# Minibinder design against a Corynebacterium N-acetyltransferase

A helix proline, with a phenylalanine and an arginine close by, is the landmark of this site on a Corynebacterium N-acetyltransferase. All structures and binding outcomes here are computational predictions, and none has been measured.

Target sequence: MITQETNRFVITDDGHRAGHTDYRDHNGERLFFHTEIGPEFGGRGLAGRLVEGALEQTDLPVVAICPFVRGWLEKNDHTHTWRTPTPADITWLQKELSR

Starting minibinder: DDDEFFEALASLARSPYYSSLWEKAVVFYFLFRESGDKEFARELARILREGLARGEPDVREVYEEARPALERFFRENDQ

In silico complex, binder last:
């Protein structure tokens, strides 16, 4: 089950929070920059399901800062609008996270 | 330009926000693949050794994918 929280999507496996993928919205784009699966939930394909579900619930163009999200977009069939990040995207994100 | 991007992404992955060995491995494998930089390769190897020691299956998966390139790299650069 994939639910949206503030600035992240969460995957729950059998009632337990198994991981999340984090984003910040900037100038009408969604910057995905961090994806985590708890090590006890590893080996179940949850990271791919999480990213797929997060992208399905995203109506903004995607900036794939997280290399796992980027890899998913490069390797799978989809219709999402997306681009690779620039150094400026990362600079903005680091400032945002330091707030 | 490319060097600026690689260093910015590495800095983000080294930050306290990133606590997951798996995601660090994913990032530094990407950086190693894209740059060929020996420091990224060394950092990747350290992360993989730690994750394998902890028995993390998702880190093992990154290790198995990265292993041929890492072994070739360090063989060619072994001092």

In the starting complex, the binder's second helix lays Trp22, Val26, Val27 and Phe30 over the region around that proline, target Pro67. Its first helix meets target Pro87 and Ile90, and the connecting loop follows the strand from target Phe33 to Glu36. Binder residues 56 to 58 lie by target Pro39, Gly42 and Gly43. Every mutation is in the binder, and each candidate is built on the current lead and compared with it.

## The strand and its flanks

The binder with Glu23→Ser/Pro57→Glu/Asp78→Gly is predicted to bind the target more avidly than the starting design. Glu23 contacts target His34 and Thr35, whereas Ser23 hydrogen-bonds to target Glu36, as does binder Ser19 now. Removing a negative charge near that glutamate may help, though the mutations are not tested separately. Glu57 only grazes target Gly43, and position 78 makes no lasting contact. This candidate becomes the current lead.

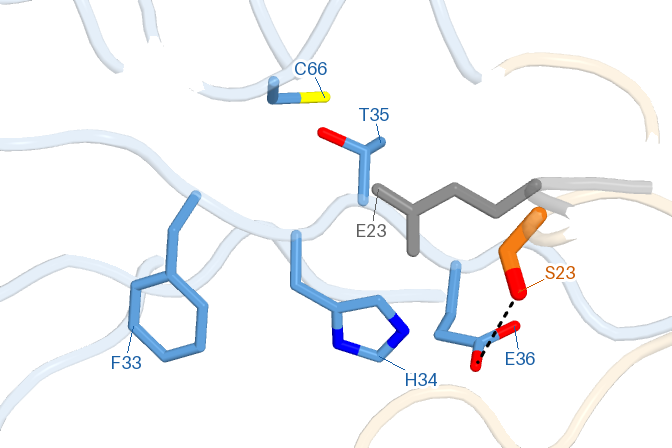
Glu23→Ser beside target His34, Thr35 and Glu36, with the old side chain gray, the new one orange and target residues blue. Each close-up shows one of several predicted models, with close polar atoms joined by dashes; the text goes by what most predictions agree on, which may be fewer bonds.

The next candidate carries Leu9→Met/Tyr17→Arg/Phe30→Ile, and its predicted grip is greatly loosened. In the lead, these positions rest on target Ile90, Leu97 and the Pro67/Arg70 pair, respectively. The variant cannot be placed reliably, so the loss cannot be traced to any one of them.

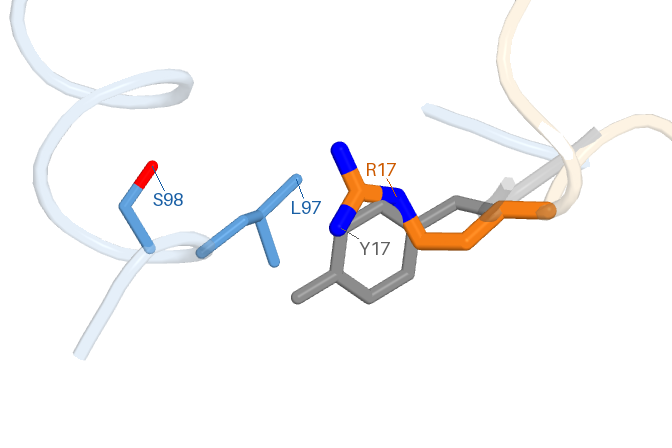
Tyr17→Arg near target Leu97 and Ser98.

Where Leu9→Lys/Glu56→Asn/Asp58→Ser is introduced, predicted affinity drops sharply. Lys9 trades packing on target Ile90 for a hydrogen bond to the Ile65 backbone, plausibly a poor exchange in nonpolar surroundings. Asn56 stays on target Pro39, while Ser58 bonds to the backbone of Ile37 and Pro39 in place of Gly43.

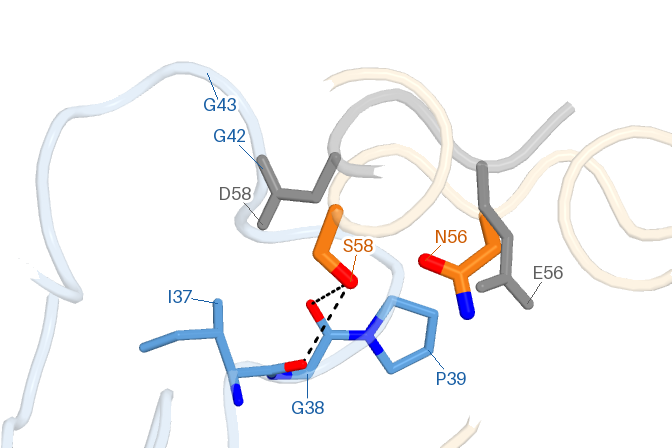
Asp58→Ser and Glu56→Asn near target Ile37, Pro39, Gly42 and Gly43.

## Around target Pro67

For Val26→Gly/Val27→Leu, computed affinity shows a steep decline from the lead. Val26 covers target Pro67 and Phe68, but glycine hardly reaches the proline and may also weaken the helix. Leu27 keeps its Pro67 contact, while binder Ser19 and Ser20 lose their bonds to target Glu36.

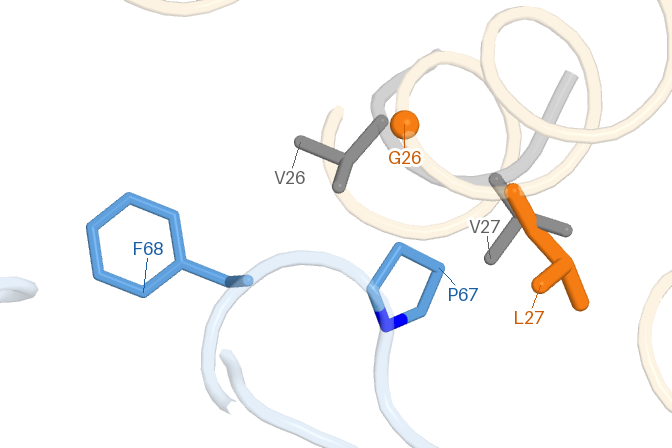
Val26→Gly and Val27→Leu against target Pro67 and Phe68.

With Asp1→Phe/Val27→Asn/Phe30→Tyr, the binder's predicted affinity falls a long way. Phe1 finds target Arg70 and Thr84, and Tyr30 keeps the old ring's packing while adding a hydrogen bond to Arg70. These gains do not explain the result. Possible costs are the polar Asn27 against target Pro67 and the loss of bonds from binder Tyr17 and Ser19 to the strand.

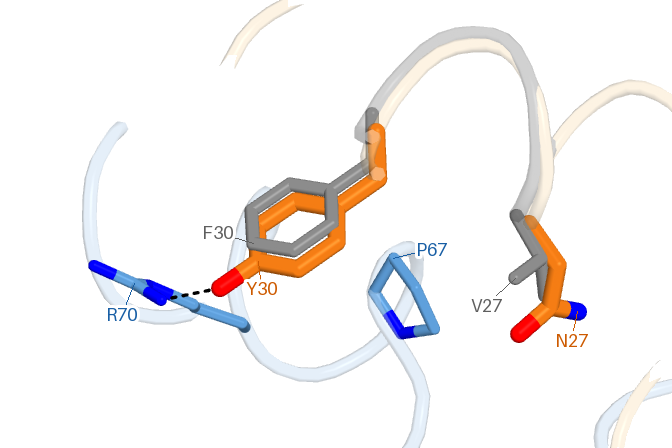
Phe30→Tyr and Val27→Asn beside target Pro67 and Arg70.

## The connecting loop and neighboring helices

The computed verdict on Glu4→Asp/Ser11→Pro/Tyr18→Trp is a heavy loss. In the lead, Glu4 lies on target Pro87, Ser11 bonds to Gln94, and Tyr18 bonds to the Phe33 backbone while resting on His34. No dependable pose emerges for the variant. Proline could disrupt the first helix, and tryptophan lacks tyrosine's hydroxyl, but both explanations are inferences.

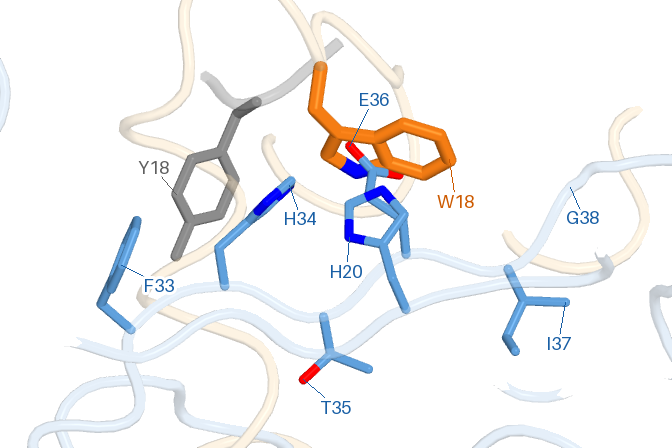
Tyr18→Trp, laid onto the earlier design's pose, near target Phe33, His34 and Glu36.

The binder with Ser19→Asn/Phe30→Val/Glu57→Phe is expected to bind far less avidly than the lead. Asn19 gives up serine's bonds to target Glu36, and binder Ser20 and Ser23 lose theirs too. Val30 retains target Pro67 but is too short for Arg70. The packing of Phe57 on target Gly42 and Gly43 apparently cannot compensate.

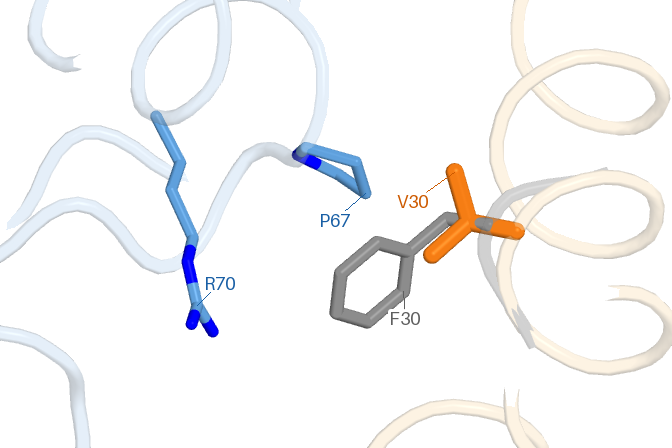
Phe30→Val beside target Pro67 and Arg70.

The binder is next altered by Tyr17→Val alone, and its modelled grip tightens. Tyrosine packs on target Leu97, while valine reaches both Leu97 and Phe33, suggesting that a compact nonpolar side chain fits better between them. Binder Glu57 also settles against target Gly42. Val17 is carried forward.

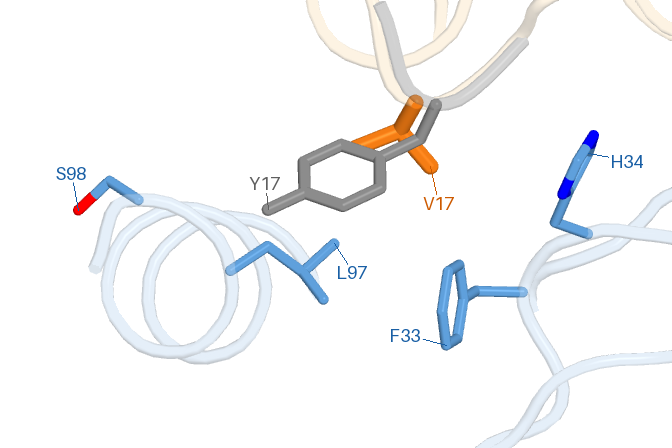
Tyr17→Val among target Phe33, His34, Leu97 and Ser98.

Where Asp1→Ala/Ala8→Lys is made, predicted affinity climbs. Ala8 touches only target Ile90. Lysine's long hydrocarbon stem spans Pro87 and Ile90, and the residue also hydrogen-bonds to Thr91. Position 1 just brushes target Pro87 either way, so Lys8 is the likelier contributor, although it is not isolated. Both mutations join the lead.

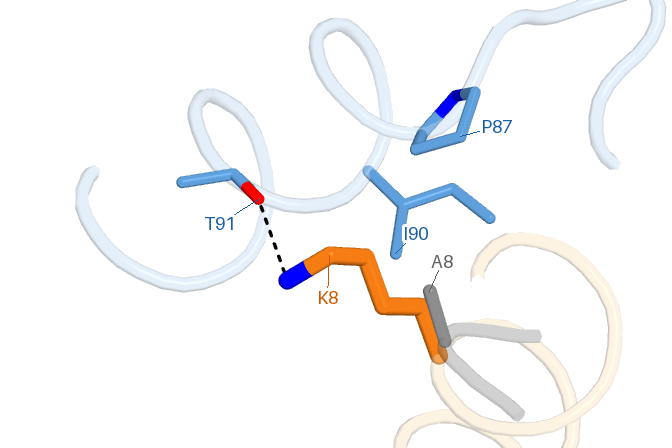
Ala8→Lys against target Pro87, Ile90 and Thr91.

## From target Pro39 to Pro67

For Ala1→Ser/Glu56→Asp/Asp58→Gly, computed affinity shows no real departure from the lead, which stays in place. Ser1 remains marginal and Asp56 still meets target Pro39. Gly58 gives up aspartate's packing on target Gly42 and its bond to the Gly43 backbone, so those contacts seem dispensable in this combination.

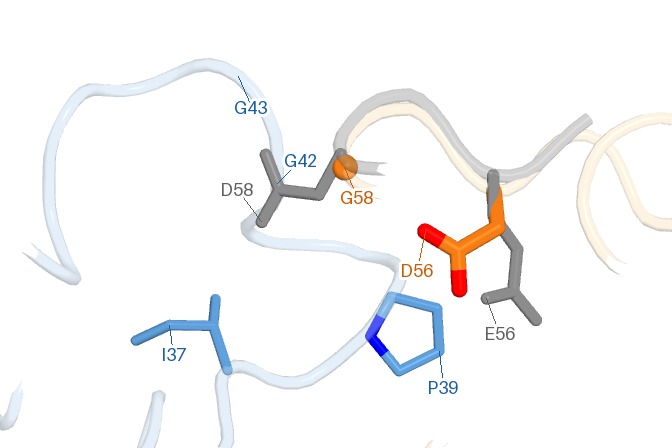
Asp58→Gly and Glu56→Asp near target Pro39, Gly42 and Gly43.

Modified through Leu9→Arg/Val26→Ile/Phe30→Met, the binder has a predicted affinity that falls steeply. Arg9 leaves target Ile90 for Ile65, bonding to its backbone much as lysine does. Ile26 and Met30 both keep target Pro67 but lose Phe68 and Arg70, respectively. A new salt bridge from binder Glu34 to target Arg70 does not appear to offset the thinner packing.

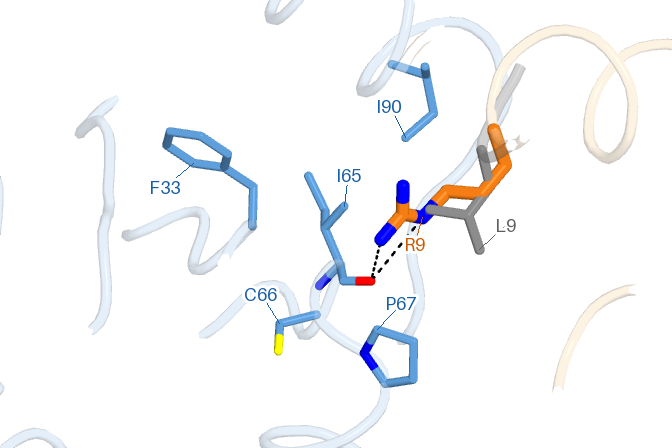
Leu9→Arg among target Phe33, Ile65, Pro67 and Ile90.

Glu7→Asp/Glu56→Asp comes out as a predicted loss. Position 7 has no persistent target contact with either residue. The shorter Asp56 now only skims target Pro39, and binder Ser19 loses its bond to target Glu36.

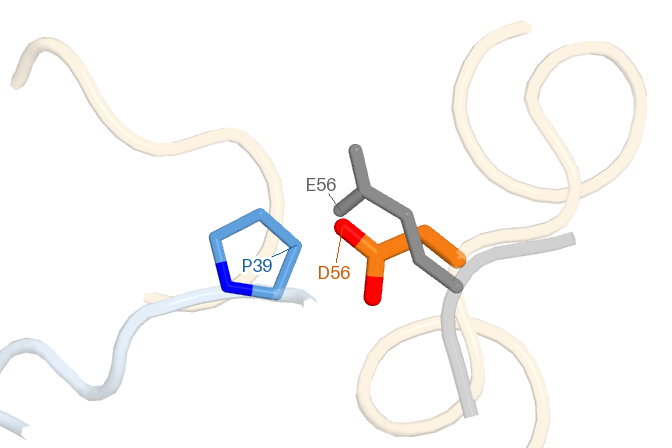
Glu56→Asp, one of this candidate's two mutations, beside target Pro39.

The binder with Glu56→Asp alone is also expected to bind less avidly than the lead. Contact with target Pro39 again fades, suggesting that glutamate's extra methylene helps it reach the ring. In the earlier neutral candidate, Asp56 keeps that contact, perhaps because the nearby Gly58 lets the chain adjust.

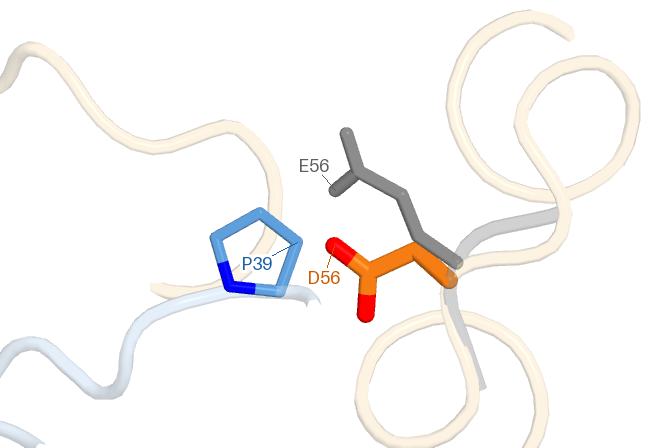
Glu56→Asp as a single mutation beside target Pro39.

## Along target His34 and Pro87

The binder is altered by Ser19→Pro/Val27→Ala/Asp58→Gly, and its predicted grip strengthens. Pro19 replaces a hydrogen bond to target Glu36 with packing on His34 and Glu36, and may stiffen the loop. Ala27 and Gly58 make only faint contact, yet binder Tyr18 now reaches target Pro67 and Trp22 reaches Ile37. The smaller residues may allow closer seating, although binder Leu9 loses target Ile90. All three mutations are carried forward, with the credit undivided.

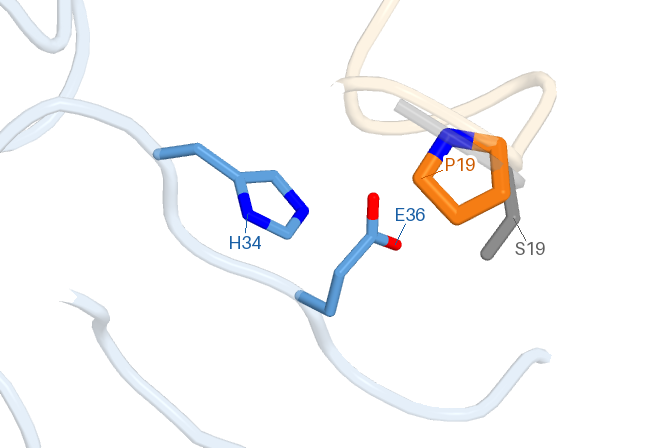
Ser19→Pro against target His34 and Glu36.

Where Glu4→Leu is made, predicted affinity is essentially preserved. Both side chains lie on target Pro87, so greater hydrophobicity seems to add little here, and binder Pro19 loses its contact with target His34. The lead keeps Glu4.

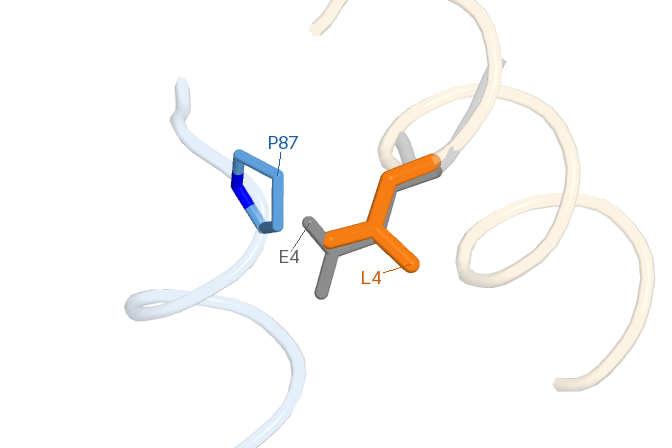
Glu4→Leu beside target Pro87.

For Leu12→Ala/Val17→Leu/Tyr18→Met, computed affinity shows a large decline, and no trustworthy pose is found. In the lead, Leu12 lightly touches target Phe33, Ile65, Leu93 and Gln94, and Val17 fits against Phe33 and Leu97. Tyr18 links the target's Phe33 backbone, His34 and Pro67. Methionine can supply neither its ring nor its hydroxyl, a plausible cause among three simultaneous changes.

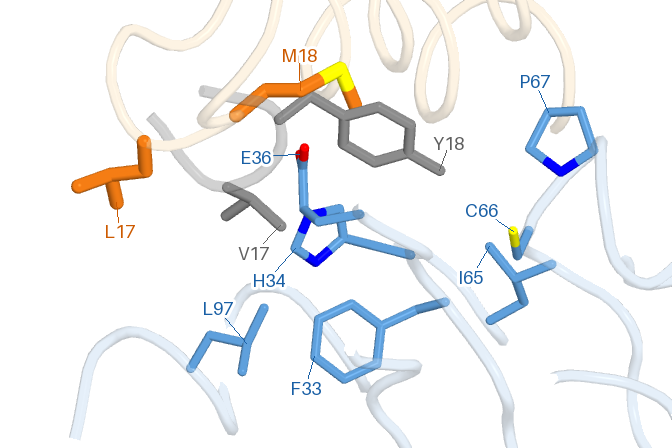
Tyr18→Met and Val17→Leu, laid onto the earlier design's pose, near target Phe33, His34, Pro67 and Leu97.

## The resulting interface

The best design overall is the lead produced by Ser19→Pro/Val27→Ala/Asp58→Gly. It also carries Asp1→Ala, Ala8→Lys, Tyr17→Val, Glu23→Ser, Pro57→Glu and Asp78→Gly. Its pose is modelled with confidence, and it is predicted to bind far better than the starting design.

Final sequence: ADDEFFEKLASLARSPVYPSLWSKAVAFYFLFRESGDKEFARELARILREGLARGEEGVREVYEEARPALERFFRENGQ

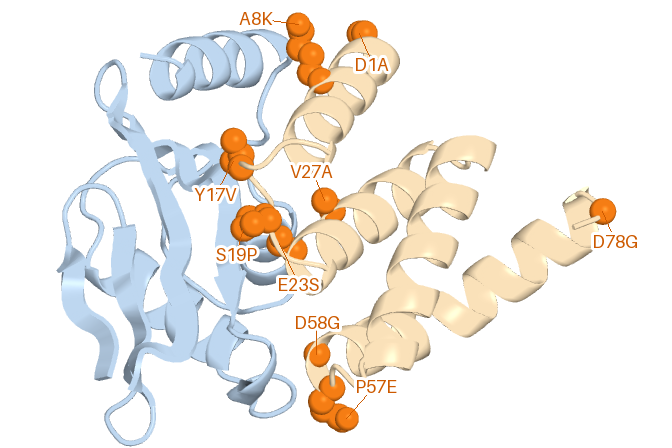
The whole final complex, with the target pale blue, the binder pale orange and side chains that differ from the start as orange spheres.

Along the target's strand, the predictions favor compact, nonpolar binder Val17 against Phe33 and Leu97, followed by Tyr18 for backbone bonding and ring packing. Binder Pro19 covers target His34 and Glu36, and the small hydroxyl side chains of Ser20 and Ser23 bond to Glu36.

On the binder's second helix, they favor bulky Trp22 between the target's strand and Phe68, Val26 on Pro67 and Phe68, and Phe30 across Pro67 and Arg70. Position 27 can be small. At the edges, binder Phe5 and Lys8 cover target Pro87 and Ile90, with the lysine also bonding to Thr91, while Glu56 has the length to reach target Pro39.

The predictions argue against shortening binder Glu56 on its own. They also discourage replacing binder Leu9, Tyr18, Val26 or Phe30, putting proline at position 11, or making position 27 polar, though each of those warnings rests on candidates with several mutations.